The target was a DUF4625 domain-containing protein from Flavobacteriaceae, and the sequence used may represent just one domain of it. The binding site lay mostly on β-strands, where aromatic and aliphatic side chains sat among charged ones, with loops forming the remainder. None of the binders described here was made or assayed, and their structures and binding effects are all predictions.

Target sequence: MKKYLVYLIIFPWIIAFQSCDLNDDNDFSYSFEALEIVDAEFPDSFELGQIYRINVHMNKPGDCHYFEGFDFYRTGETATERTVYAIGSVLNRSDCLSLEGETIIAYFNFEVLFTGTYVFKLYTGTNENGEKEFLIYEVPVITPP

Starting minibinder, 63 residues: GVELTPIIEKEGDRYTVHVLAIRIDERGPRPPSIFRVGSLPTFEEIEKRIQQLKDFLEKLAAQ

Co-folded model of the target and the binder:
Amino acid sequence: MKKYLVYLIIFPWIIAFQSCDLNDDNDFSYSFEALEIVDAEFPDSFELGQIYRINVHMNKPGDCHYFEGFDFYRTGETATERTVYAIGSVLNRSDCLSLEGETIIAYFNFEVLFTGTYVFKLYTGTNENGEKEFLIYEVPVITPP
Amino acid sequence: GVELTPIIEKEGDRYTVHVLAIRIDERGPRPPSIFRVGSLPTFEEIEKRIQQLKDFLEKLAAQ
């Protein structure tokens, strides 16, 4: 049942820019959580076959919260709906400070492979009824003249 | 489901761990996601951390 094996892989372009500023190598207590997405910089339209860098702004609730990556997948009945979660981690420390108004900015690259209108559902939180909430972005695909 | 492939590099007395997450369903292939899951001292801690991520991602998808 183990899904992973010990691999030795060297990634000369391991991308850990500015989101990996941990100086405490002794704390192994982490929890994963979905960070609140507060905004994303989608263009007004996509061009078929192009790759776009999409900047995503997330709430940083405290100084022990870190961004780890996007969980990003096709959902719904069409080829053009995507659901996106910003996956963060939280250090299990007693000295974490709450922050207000702080954001984390990260990006993903998106390749436009289908025509029509893309619908991106970006997770913002879960309400008191256990229902997930999303920001909705709709981006039509155009072809150049 | 989600399949996780760990990418582990030994750096001194610790391991830097990233995980390639691939979602597989009948709707077609998905680009993989890459997560940093830690700088960890043992394979036991690595195994726990990867399982935590897998459980969390599966819980998110189960809505």
């Amino acid at each position: 049942m183990k899904k992973y094996l010990v691999y030795l892989i060297i990634f000369p372009w391991i991308i850990a820019f500015q989101s990996c500023d941990l100086n405490d190598d002794n704390d192994f207590s982490y929890s994963f959580e979905a960070l609140e997405i507060v905004d994303a910089e989608f263009p007004d339209s996509f061009e078929l076959g192009q790759i776009y860098r999409i900047n995503v702004h997330m709430n940083k609730p405290g100084d022990c919260h870190y961004f780890e990556g996007f969980d990003f997948y096709r959902t719904g009945e069409t080829a053009t709906e995507r659901t996106v979660y910003a996956i963060g981690s939280v250090l299990n420390r007693s000295d974490c400070l709450s922050l207000e108004g702080e954001t984390i900015i990260a990006y993903f690259n998106f390749e436009v492979l289908f025509t029509g209108t893309y619908v991106f559902k970006l997770y913002t939180g879960t309400n008191e009824n256990g229902e997930k909430e999303f920001l909705i972005y709709e981006v039509p695909v155009i072809t150049p003249p | 489901g989600v399949e996780l492939t760990p990418i582990i590099e030994k750096e001194g007395d610790r391991y830097t761990v990233h995980v390639l997450a691939i979602r597989i369903d009948e709707r077609g292939p998905r680009p993989p996601s890459i997560f940093r899951v830690g700088s960890l001292p043992t394979f036991e801690e690595i195994e726990k951390r990867i399982q935590q991520l897998k459980d969390f991602l599966e819980k998110l998808a189960a809505q």

At the start, the binder's helix laid R49, Q52, L53 and F56 against target F32, while its L57 and L60 reached target I87 and Y85, respectively. From the binder's strands, R23, S33 and F35 met the target stretch from E68 to Y73, and its loop residues R27 and R30 lay against target R74 and Y73. Each design was compared with its parent, the best binder up to that point.

The first edit, I50M, changed a helix residue that had no consistent contact with the target. Predicted affinity stayed about the same. The methionine made no steady contact either, and although the pose shifted, a new hydrogen bond from binder R30 to the backbone of target R74 came with binder R27 approaching that same arginine's positive charge.

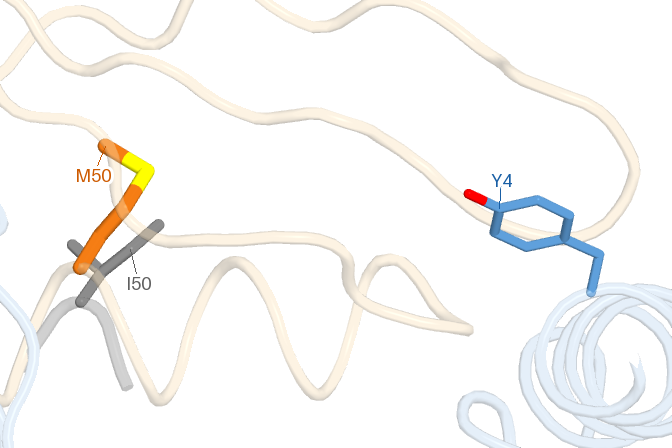
I50M is shown with target Y4, with the old side chain in gray, the new one in orange and target residues in blue. Dashes in these pictures mark polar contacts in a single prediction; the text counts only contacts that most of the models share.

R30E reversed the charge of the loop residue that rested on target Y73. This design was predicted to bind about as well as the parent. The glutamate kept that contact and formed salt bridges with target R74 and R82, but exposed ion pairs often barely repay the cost of shedding water, which may have been the case here.

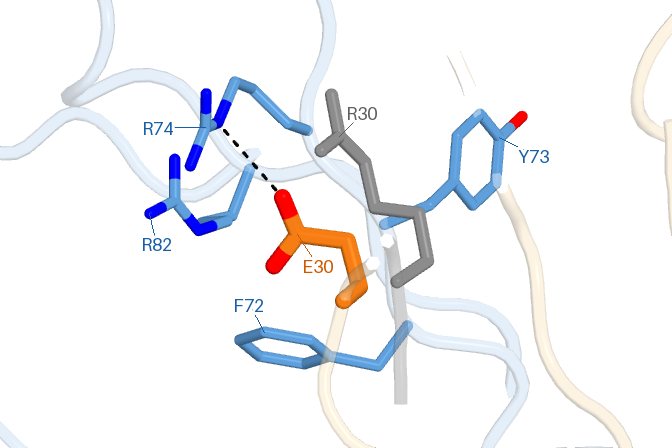
R30E is shown with target F72, Y73, R74 and R82.

R30S replaced the same arginine, against target Y73, with a short polar residue. Predicted affinity rose, and this design became the parent. Serine still touched Y73, and in the shifted pose binder D25 paired with target R74, binder S33 hydrogen-bonded to the backbone of target F72, and the backbones of binder R36 and target E68 bonded to each other. Since glutamate had not helped, the likely advantage was a smaller side chain that let the neighboring strand settle, more than the removal of positive charge.

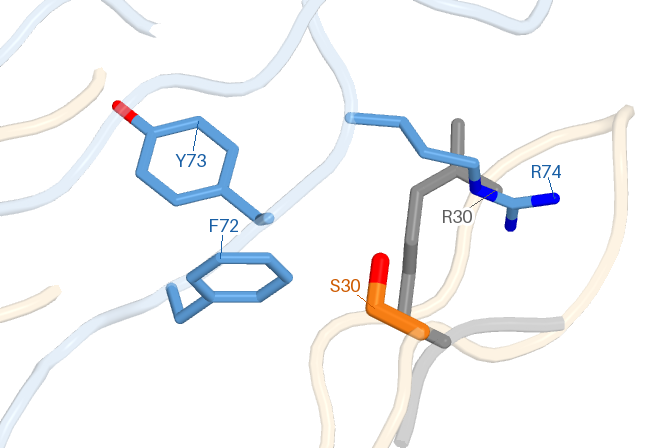
R30S is shown with target F72, Y73 and R74.

In the third strand, I34L altered a residue that only grazed target E68, G69 and F70. There was little change in predicted affinity. Leucine remained just as peripheral, and the binder's loop gave up contacts, including the salt bridge from its D25 to target R74, at no evident cost.

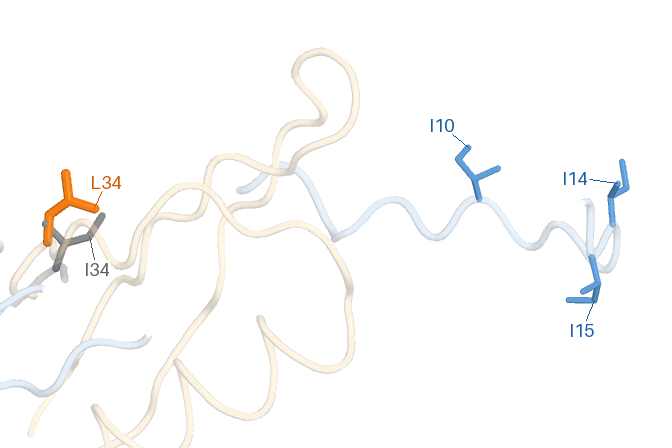
I34L is shown with target I10, I14 and I15.

E9F put an aromatic ring on the first strand, where the glutamate had made no lasting target contact. Predicted binding held level. The ring found no partner, and the salt bridge from binder D25 again disappeared as the pose moved.

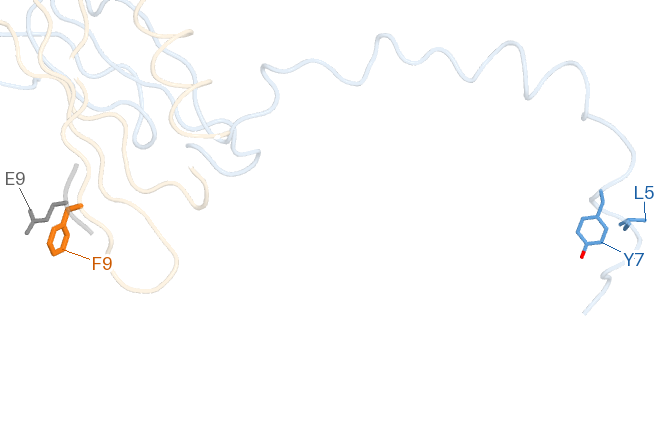
E9F is shown with target L5 and Y7.

At the binder's C-terminus, Q63E made an acid of a residue that brushed target K132. Predicted affinity was essentially unchanged, and the glutamate still only skimmed the lysine. Binder V37 gained a backbone hydrogen bond to target Y30, while binder D25 once more lost its salt bridge, suggesting that this pair contributed little by itself.

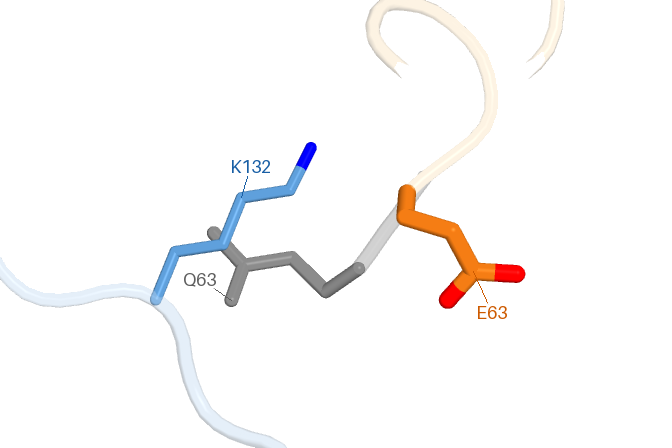
Q63E is shown with target K132.

F35I changed a third-strand residue whose ring lay across target E68, G69, F70, D71 and I87. Predicted affinity increased sharply, and the edit joined R30S in the parent. Isoleucine kept the contacts with E68, G69 and I87, and binder R36 now packed against target E68, although binder R27 lost its backbone hydrogen bond to target R74. A compact, β-branched side chain favors strand geometry, and it probably fitted this surface more comfortably than the ring had.

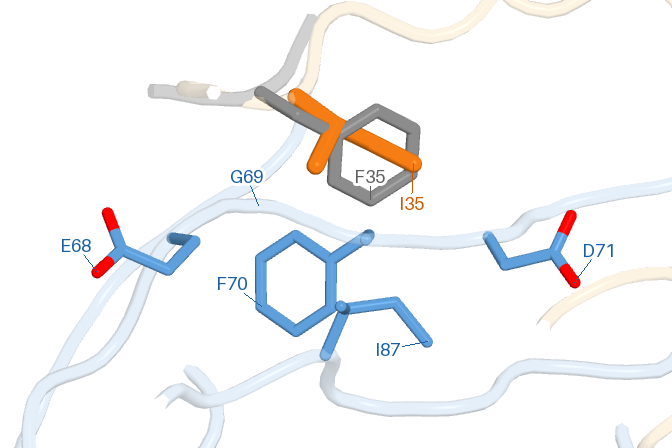
F35I is shown with target E68, G69, F70, D71 and I87.

P29E replaced a loop proline that had no regular contact with the target. The design was predicted to bind worse. Glutamate made no steady contact of its own, and neighboring binder S30 lost the hydrogen bond it made in the parent to the backbone of target R74. Proline's rigidity may have held the loop in a useful shape.

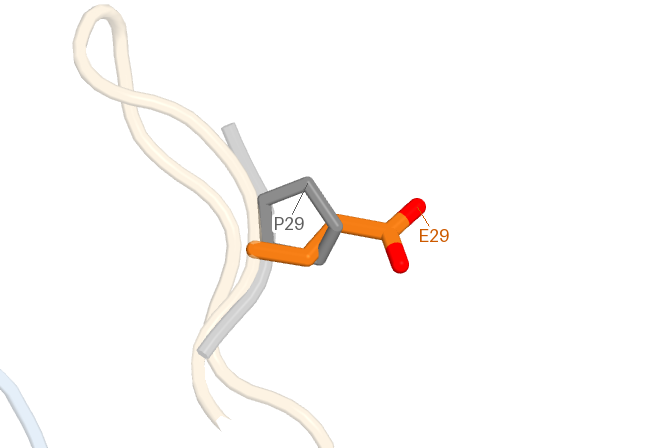
P29E is shown with the old binder laid onto the new pose and no target residue near enough to draw.

Near the end of the helix, A62W enlarged a residue in glancing contact with target K132. Predicted affinity hardly moved. Tryptophan engaged the lysine no more than alanine had, although binder Q63 settled against it.

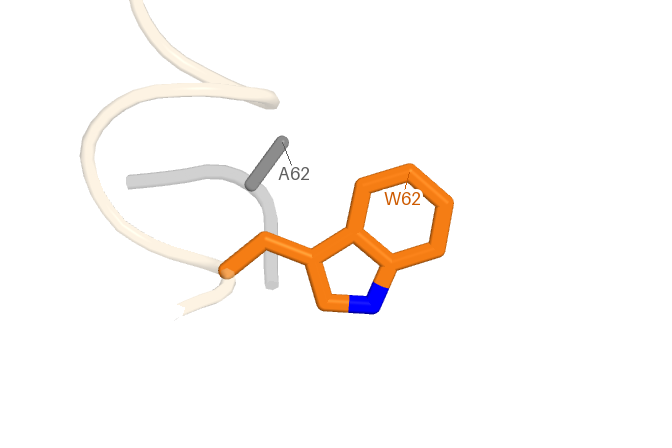
A62W is shown with no target residue close enough to draw.

R36H changed a third-strand residue that held target E68 through packing, a salt bridge and a backbone-to-backbone hydrogen bond. Predicted binding was comparable to the parent's. Histidine preserved the packing and the backbone bond and replaced the salt bridge with a hydrogen bond, so a full positive charge seemed dispensable here.

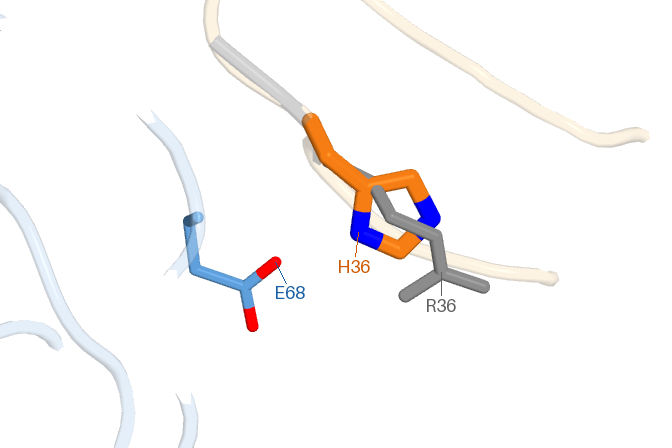
R36H is shown with target E68.

L60E placed a charge on the helix, where leucine leaned on target Y85 and bonded through its backbone to target K132. Predicted affinity fell. Glutamate retained both contacts and added a backbone hydrogen bond to Y85, so the contacts alone did not explain the drop. A plausible cause was the cost of partly burying a carboxylate where a nonpolar side chain had been.

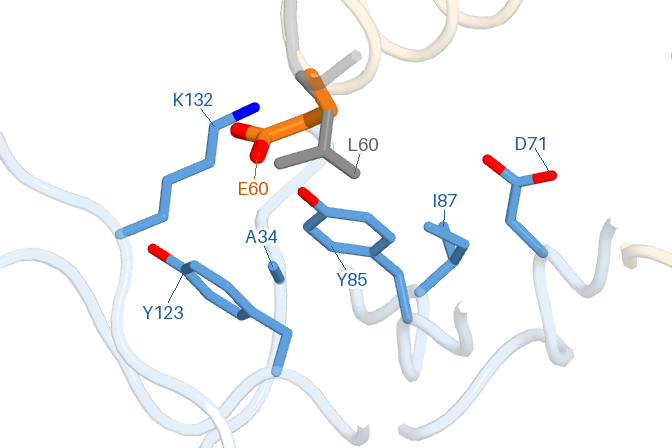
L60E is shown with target A34, D71, Y85, I87, Y123 and K132.

P41I exchanged another loop proline without a steady target contact. The edit left predicted affinity about where it was. Isoleucine also stayed out of the interface, and binder R49 lost its packing on target F32 with no apparent penalty.

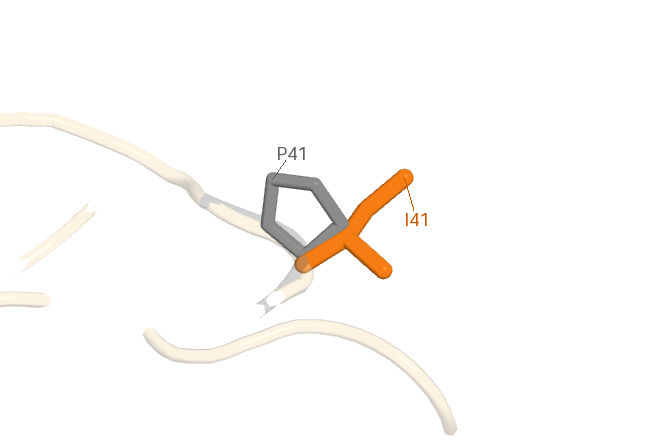
P41I is shown with the old binder laid onto the new pose and no target residue within drawing range.

P41N put a polar residue in place of that same unengaged proline. Predicted affinity again remained similar. Asparagine found no lasting partner despite a shift in pose, so the position appeared to tolerate quite different side chains.

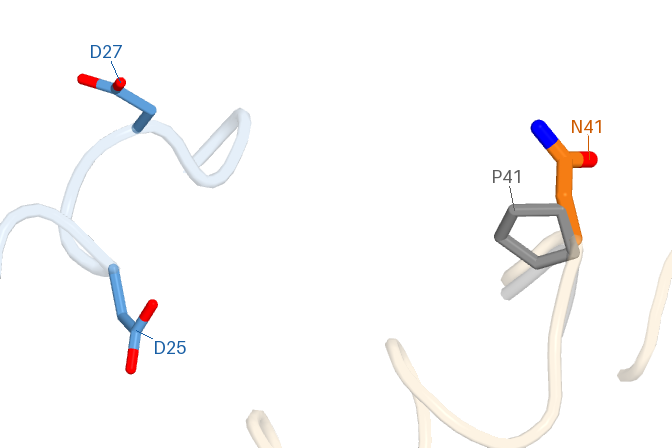
P41N is shown with target D25 and D27.

R49F replaced the helix arginine that lay against target Y30 and F32 and hydrogen-bonded to the Y30 backbone. This design was predicted to bind far worse. Phenylalanine still touched both aromatic residues, but the hydrogen bond was gone and the pose shifted. That bond probably helped fix the helix in place, and ring packing could not substitute for it.

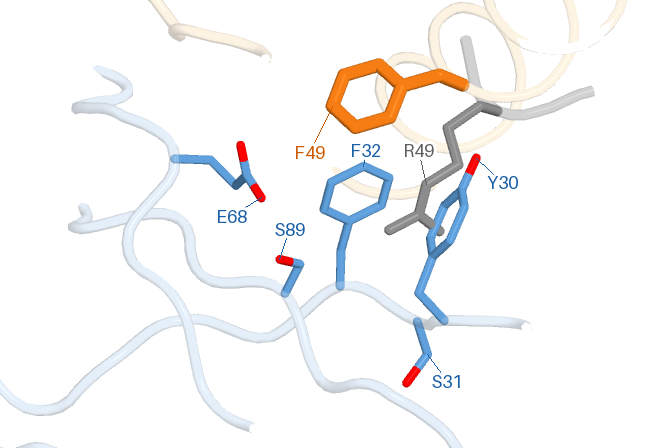
R49F is shown with target Y30, S31, F32, E68 and S89.

On the second strand, R23H changed an arginine that formed a salt bridge with target D71 and rested on target Y73. Predicted affinity increased, and the edit was carried forward with R30S and F35I. Histidine hydrogen-bonded to D71 and packed against both D71 and Y73, while binder I35 also gained contact with D71. The compact ring likely satisfied the aspartate with a snugger fit and less flexibility to lose.

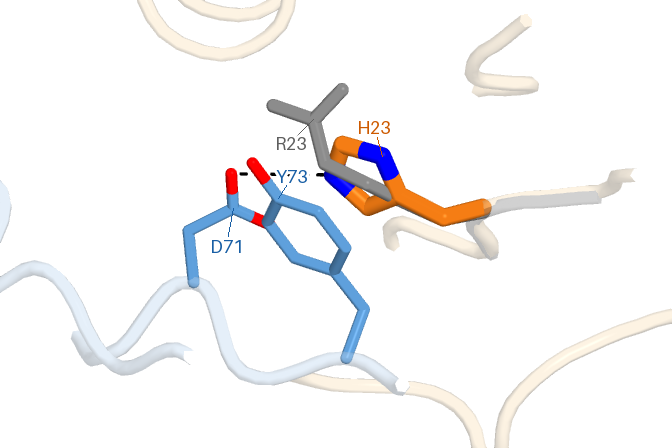
R23H is shown with target D71 and Y73, with the old binder laid onto the new pose.

T5W added bulk to the first strand, at a threonine with no persistent target contact. Predicted binding was much the same. The pose moved, but the tryptophan did not take hold anywhere on the target.

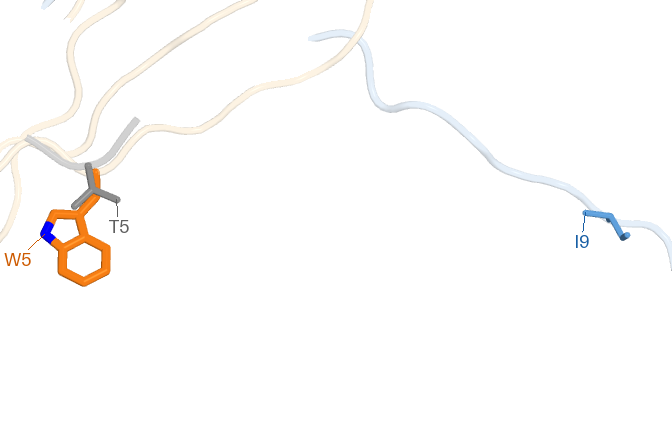
T5W is shown with target I9.

The best design overall was R23H/R30S/F35I, which was predicted to bind far better than the start and had a confidently modelled interface.

Final sequence: GVELTPIIEKEGDRYTVHVLAIHIDERGPSPPSIIRVGSLPTFEEIEKRIQQLKDFLEKLAAQ

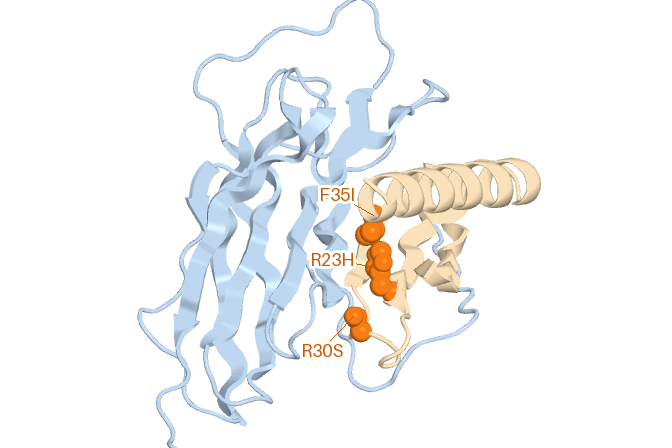
The final complex is shown with the target in pale blue, the binder in pale orange and the side chains that differ from the start as orange spheres.

Against this target, the predictions favored compact side chains facing the stretch from target E68 to R74. That meant a histidine at binder position 23 to bond with target D71 and lie against Y73, a small serine at 30 beside that tyrosine, and a β-branched hydrophobic residue at 35 over target G69 and I87. Binder S33 and the backbone of position 36 supplied hydrogen bonds to the target's main chain. On the helix, the predictions favored arginine at 49 to reach the backbone of target Y30 and leucine at 60 against target Y85, while binder L53, F56 and L57, which were never varied, covered target F32 and I87.

The changes to avoid were removing the hydrogen-bond donor at binder position 49 and putting an acid in place of binder L60 or P29. Extra salt bridges from the loop and large hydrophobic residues outside the interface brought no predicted gain.